The target was a chemotaxis phosphatase CheX-like domain-containing protein.

Target sequence: MKISAKYVNPFIEAGINVIKQIAGISVRRGHLSYKSKPEPSYGVCIIVGVYGFLTGQVVYSMKTEVAQRLVDKMLVGKSPQEKEILFIDTLGELANMITGNATAILNQRRDLSLNITTPAIATGDHLSISLVTKPTIILGLITQYGPIEVSVALEETEVLNEIETPTLKEI

Starting minibinder: MLIITFNDGSKYYVFYTDFVEKVSDDGKLLAGQYFVMFENRSGDDDNLTIEQYVIDADSSLRSRFRYKVTIDYKTVKSIEEVN

Backbone model:
Amino acid sequence: MKISAKYVNPFIEAGINVIKQIAGISVRRGHLSYKSKPEPSYGVCIIVGVYGFLTGQVVYSMKTEVAQRLVDKMLVGKSPQEKEILFIDTLGELANMITGNATAILNQRRDLSLNITTPAIATGDHLSISLVTKPTIILGLITQYGPIEVSVALEETEVLNEIETPTLKEI
Amino acid sequence: MLIITFNDGSKYYVFYTDFVEKVSDDGKLLAGQYFVMFENRSGDDDNLTIEQYVIDADSSLRSRFRYKVTIDYKTVKSIEEVN
């Protein structure tokens, strides 16, 4: 199963538009690439699931410094303490807005029925999580503070007959 | 929100809704979105698997799984729930 470039362009468009709107930052598109076994490149990693006609994930990865600068711009007028408290929530909101707008574009222009999950966020000098790998298109959203690496791993949804009662285990 | 802190100080944040598991009379899961699941550990290659389920009252069960994250249980320092 092969990801089509037509599903990637809305993420570029949404990334540019959303970041300009909410952070006042101009963004240019970076280079597209393909990886069969991708790993996030940077210490901030935001994962958003996509479901409906397409199933999979979108991952946003950036250096902590880039994430901090974006959050600073999104929370203009907040104290440093408020920005620290809101850091993770604000990163989640950024990813939700980009992914939500990209899927809305797909829904409108290609007559798809797509939704997104809540985000999950990993931070640190080394990421201690592993995503189950899939073939992925990697794109860059280039800001004045550095790149945001966007990994799009979406495929057409298959019918699943095994989803009735998930096994829930306490962590 | 669930926060997993690792021995090296890195963190993994999982947002979820306030539902857990609800099964209707016809066997469908109803309610919002959430979850974290441990796998049993055994041997040297044991992993903690975190799976996020998306359960939408109006959606097909076929769209339930989106992605899977694995965590080495030995790297986990703490797990906290924060409201």
């Amino acid at each position: 199963m092969k990801i089509s470039a037509k599903y990637v362009n809305p993420f570029i468009e949404a990334g540019i538009n959303v970041i300009k709107q909410i952070a006042g930052i101009s963004v240019r598109r970076g280079h597209l690439s393909y990886k069969s076994k991708p790993e996030p490149s940077y210490g901030v990693c935001i994962i958003v699931g996509v479901y409906g006609f397409l199933t999979g994930q979108v991952v946003y990865s950036m250096k902590t410094e880039v994430a901090q600068r974006l959050v600073d711009k999104m929370l203009v007028g907040k104290s440093p303490q408020e920005k620290e408290i809101l850091f993770i929530d604000t990163l989640g909101e950024l990813a939700n807005m980009i992914t939500g707008n990209a899927t809305a574009i797909l829904n409108q222009r290609r007559d798809l029925s797509l939704n997104i999950t809540t985000p999950a966020i990993a931070t640190g000098d080394h990421l201690s999580i592993s995503l189950v790998t899939k073939p992925t298109i990697i794109l860059g959203l280039i800001t004045q503070y550095g790149p945001i690496e966007v990994s799009v791993a979406l495929e057409e949804t298959e019918v699943l007959n095994e989803i009735e009662t998930p096994t829930l285990k306490e962590i | 929100m669930l926060i997993i802190t690792f021995n090296d100080g890195s963190k993994y944040y999982v947002f979820y809704t306030d539902f857990v598991e609800k099964v209707s009379d016809d066997g469908k899961l109803l309610a919002g979105q959430y979850f974290v699941m441990f796998e049993n550990r055994s041997g040297d290659d044991d992993n903690l698997t975190i799976e996020q389920y998306v359960i939408d009252a109006d959606s097909s069960l076929r769209s339930r799984f989106r992605y899977k994250v694995t965590i080495d249980y030995k790297t986990v320092k703490s797990i906290e729930e924060v409201n």

Every structure and every effect on binding came from a model's predictions, not from measurement.

Trial 1 changed the binder's Y to F at position 12 and T to I at position 70. Y12 had rested against target A120, I121, A122 and I129, while T70 shared a backbone hydrogen bond with target S130. Predicted affinity was essentially unchanged, and the starting design remained the current lead. F12 added target I47 and I70 added target V132, but these nonpolar contacts brought no evident benefit.

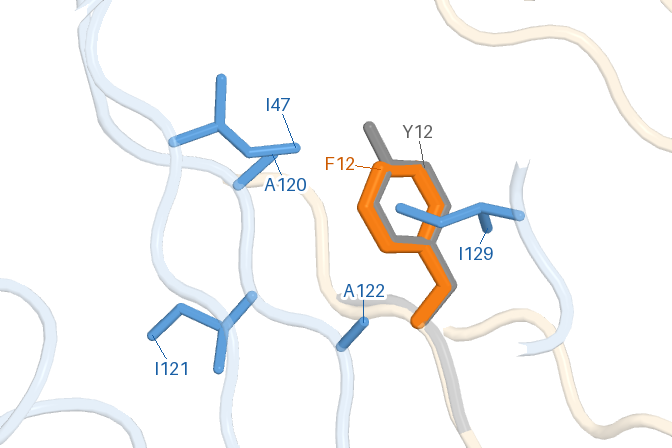
Y to F at position 12 beside target I47, A120 to A122 and I129, with the old side chain gray, the new one orange and the target blue. These views use one predicted model apiece and draw its polar contacts as dashes; a bond that most other predictions lack is treated as absent in the text.

In trial 2, the replacements were V to E at position 54 and R to L at position 64, whose side chains had touched target Y51 and P166, respectively. The variant matched the lead in silico and was set aside. E54 still lay against Y51, perhaps through its methylene groups, while L64 only grazed target T55 and T157.

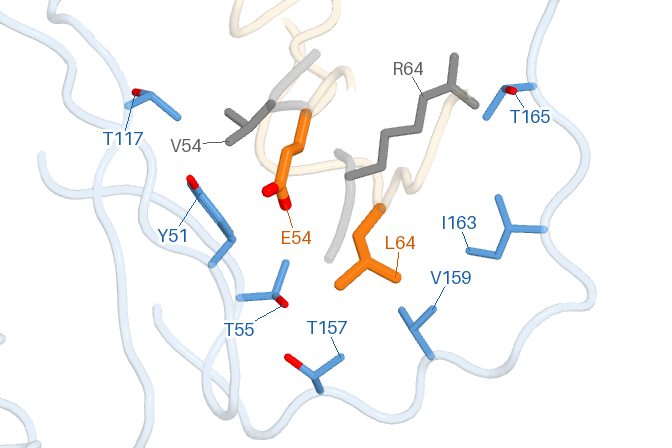
V to E at position 54 and R to L at position 64, with target Y51, T55 and T157.

Trial 3 paired Y to I at position 12 with K to A at position 68. Y12 had covered target A120 to A122 and I129, and K68 had met target V132 through packing and a backbone hydrogen bond. Neither a gain nor a loss was predicted, so the lead stood. The binder shifted, I12 kept only A122 and I129, and A68 made little contact. Binder F6 and S10 lost contacts too, while Y67 gained target A120. The contacts did not explain this tolerance.

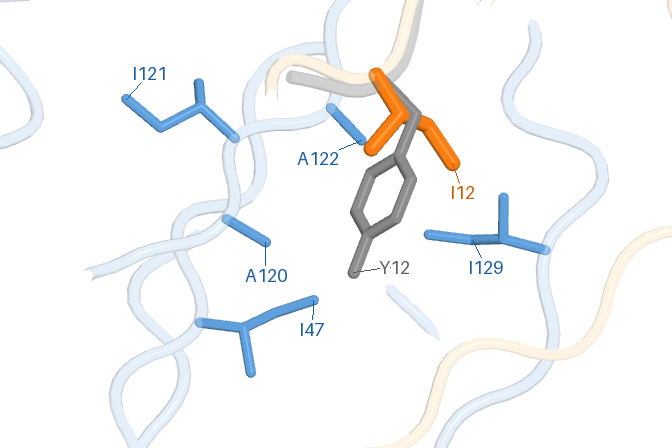
Y to I at position 12, with target I47, A120 to A122 and I129.

Trial 4 combined R to V at position 66 with T to I at position 70. R66 had leaned on target Y51, and T70 had paired with the backbone of target S130. Predicted affinity was far higher, and this became the current lead. V66 settled against target G49, while I70 kept the backbone bond and reached target V132. Valine favors strands and may fit the space over a glycine. Since I70 had appeared in trial 1 without benefit, V66 seemed the likelier contributor, though it was not tested alone.

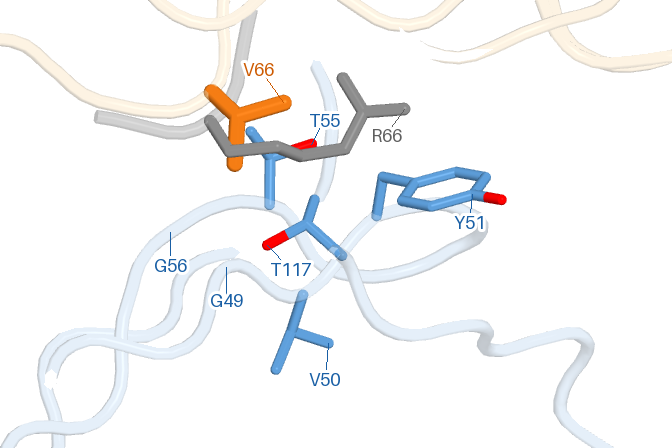
R to V at position 66, with target G49, V50 and Y51.

Trial 5 made Q to A at position 52 and I to D at position 70, where the lead touched target T117 and, from I70, target S130 and V132. The pair was expected to hurt binding and was dropped. A52 scarcely reached T117, and D70 kept the backbone bond but lost V132. Either loss of packing could have mattered, as could aspartate's poor fit to strands.

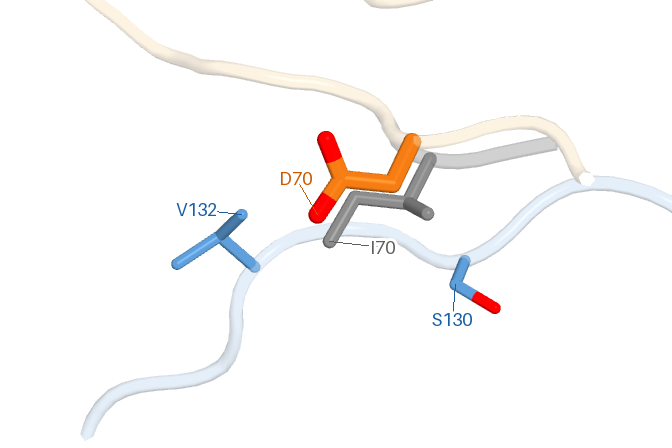
I to D at position 70, with target S130 and V132.

Trial 6 introduced R to K at position 64 and Y to K at position 67. R64 had touched target T157 and bonded to the backbone of target E158, while Y67 lay across target I47, G49 and Q57. A large predicted loss followed, leaving the lead in place. K64 found no stable partner. K67 kept I47 and bonded to the backbone of target T118, but a flexible, charged chain probably covered this patch less well than a ring.

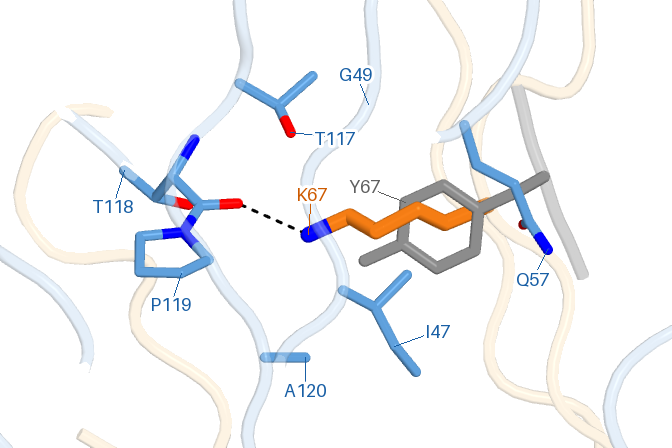
Y to K at position 67, with target I47, G49, Q57 and T118.

In trial 7, Y to V at position 67 came with K to W at position 68. Y67 had spanned target I47, G49 and Q57, and K68 had held target V132. The variant underperformed badly in silico and was discarded. W68 preserved the contacts with V132, whereas V67 reached only I47, suggesting that position 67 needed breadth as well as nonpolar character.

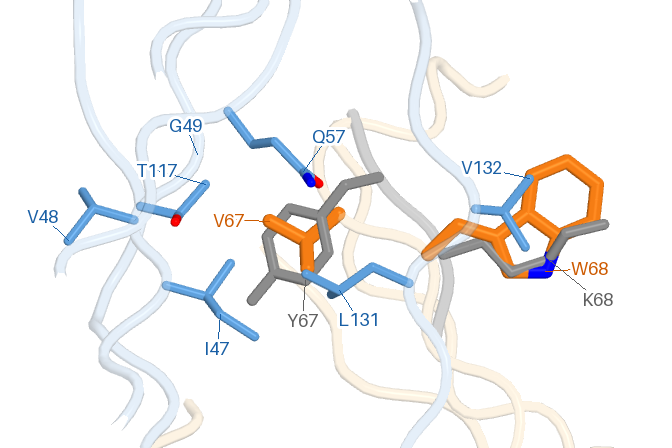
Y to V at position 67 and K to W at position 68, with target I47, G49, Q57 and V132.

Trial 8 tested F to I at position 19 and S to V at position 63. F19 had no lasting target contact, and S63 only brushed target I163. Predicted affinity stayed level, and the lead was retained. V63 met target P166, possibly offsetting the contacts that binder F6 lost with target I129 and that K68 and I70 lost with target V132.

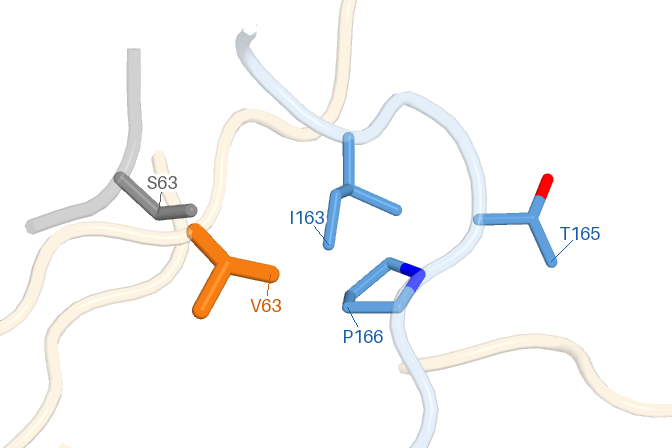
S to V at position 63, with target I163, T165 and P166.

Trial 9 joined Y to F at position 12 with F to P at position 15. Y12 had sat on target A120 to A122 and I129. F15, in a loop, had touched target I88, D89 and P119, with backbone hydrogen bonds to target T118 and P119. The replacements were predicted to stabilize the complex, and both entered the current lead. F12 added target I47, while P15 gave up the hydrogen bonds and nestled against target T118, P119 and A120. Proline may have stiffened the loop, and trial 1 hinted that F12 was not enough, but their shares were not separated.

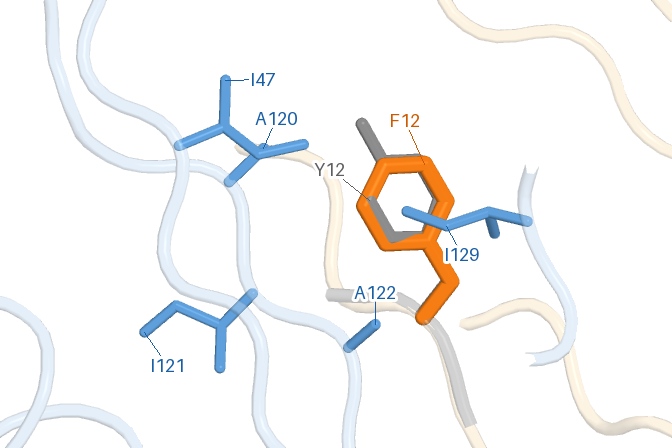
Y to F at position 12, with target I47, A120 to A122 and I129.

Trial 10 made S to V at position 10 and L to I at position 61. S10 had hydrogen-bonded to target S128, and L61 to the backbone of target T165. Predicted affinity was lower, so neither was kept. I61 retained its backbone pairing, while V10 traded the hydrogen bond for contact with target G124, H126 and L127. The missing hydroxyl was a plausible cause.

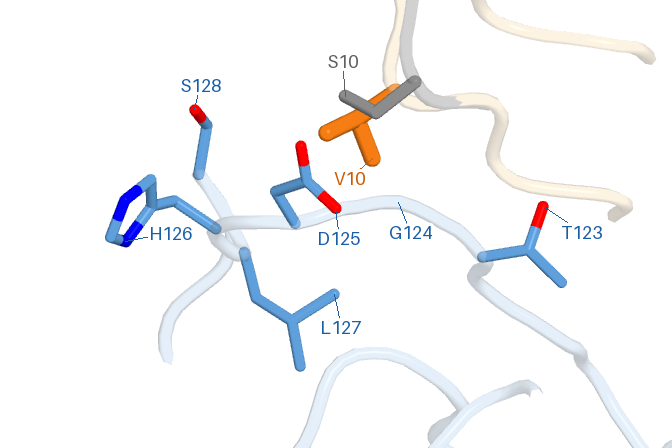
S to V at position 10, with target G124 and H126 to S128.

Trial 11 brought E to K at position 21 and V to R at position 66. E21 had no steady partner on the target, and V66 had rested on target G49. This pair was predicted to destabilize the complex severely and was rejected. K21 remained unengaged. In a shifted pose, R66 touched target G49 and Y51 and bonded to the backbone of target V50, while binder Y67 lost G49. The long arginine may have displaced its neighbor, in keeping with the preference for valine suggested by trial 4.

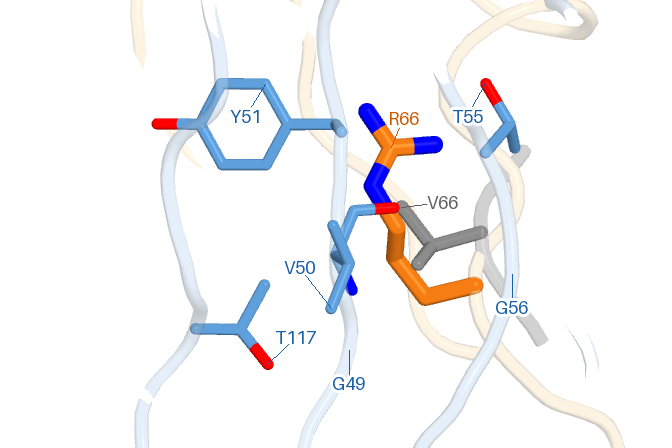
V to R at position 66, with target G49, V50 and Y51.

In trial 12, S to L at position 10 accompanied Y to F at position 53. S10 had bonded to target S128, and Y53 had lain against target I163. The predicted loss was large, and the lead held. L10 turned to target T123 and G124, and F53 to target P166. Although binder D8 picked up a bond to S128, removing the serine again looked costly. A contribution from F53 could not be excluded.

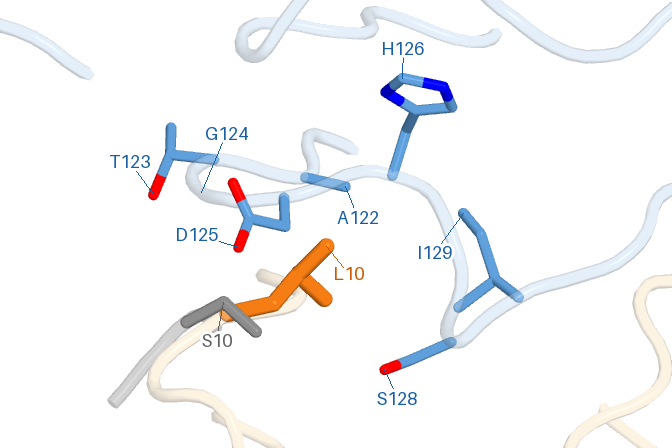
S to L at position 10, with target T123, G124 and S128.

Trial 13 altered two loop residues, Y to I at position 16 and F to I at position 19. Y16 had no consistent target contact, and F19 skimmed target P166. The variant performed on a par with the lead in silico and was not adopted. I16 stayed unengaged, I19 reached target L168 and I171, and binder P15 lost target P119. Contacts near the end of the target chain may have been worth little.

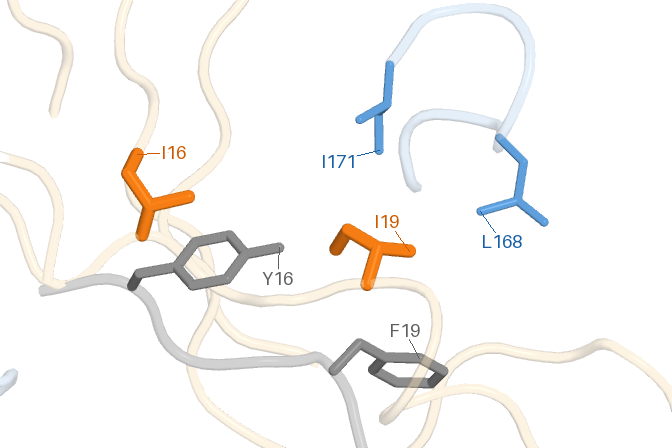
Y to I at position 16 and F to I at position 19, with target L168 and I171 and the old binder overlaid on the new pose.

Trial 14 tried Q to E at position 33 and I to V at position 55. Q33 had touched target T117 and bonded to the backbone of target T118, while I55 met target T165. The pair was expected neither to help nor to hurt, leaving the lead unchanged. E33 added packing and another hydrogen bond with T118, and the shorter V55 lost T165, so the effects may have cancelled.

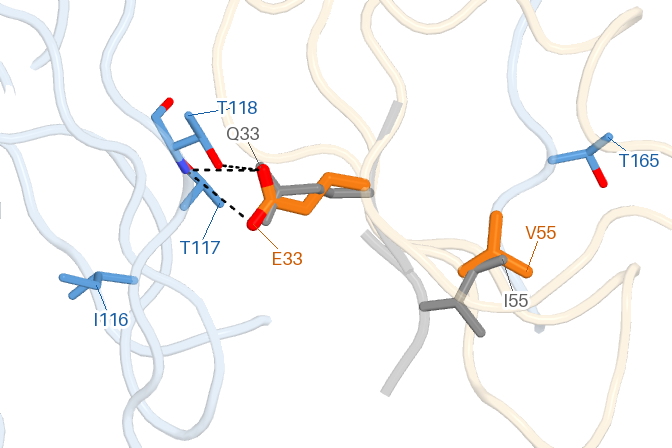
Q to E at position 33 and I to V at position 55, with target T117, T118 and T165.

Trial 15 combined K to S at position 11 with Y to T at position 67. K11 had paired with the backbone of target T123, and Y67 had covered target I47, G49 and Q57. The variant underperformed the lead in silico. S11 kept the backbone bond, but T67 held only I47, again pointing to the lost ring as the likely cause.

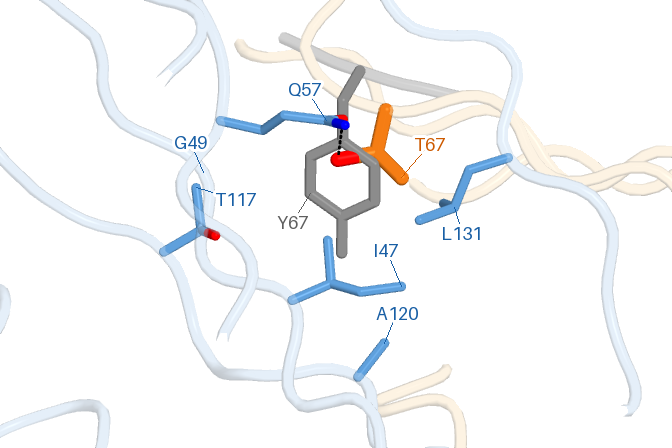
Y to T at position 67, with target I47, G49 and Q57.

The best design was the lead from trial 9, carrying Y to F at position 12, F to P at position 15, R to V at position 66 and T to I at position 70. Its predicted affinity was far higher than the start's, and its interface was modelled with confidence.

Final sequence: MLIITFNDGSKFYVPYTDFVEKVSDDGKLLAGQYFVMFENRSGDDDNLTIEQYVIDADSSLRSRFVYKVIIDYKTVKSIEEVN

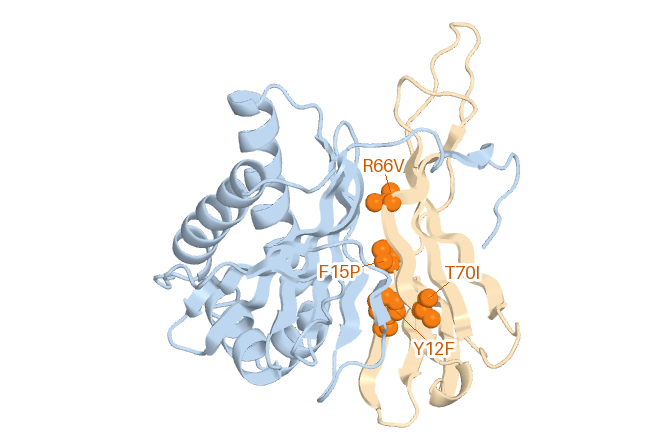
The final complex, with the target pale blue, the binder pale orange and side chains that differ from the start as orange spheres.

Overall, the predictions favored binder strands that paired with the target's backbone: positions 11 and 13 with target T123 and I121, positions 63 and 65 with target I163 and N161, and position 70 with target S130. On that frame they preferred a broad tyrosine ring at 67 over target I47, G49 and Q57, a compact valine at 66, and a small hydrogen-bonding serine at 10 facing target S128. Nonpolar side chains at 12 and 70 and proline at 15 completed the best interface. Because replacements came in pairs, these preferences remained inferences. The choices to avoid, judging by the predicted losses, were lysine or small side chains at 67, arginine at 66, hydrophobic residues at 10, and possibly aspartate at 70 or alanine at 52.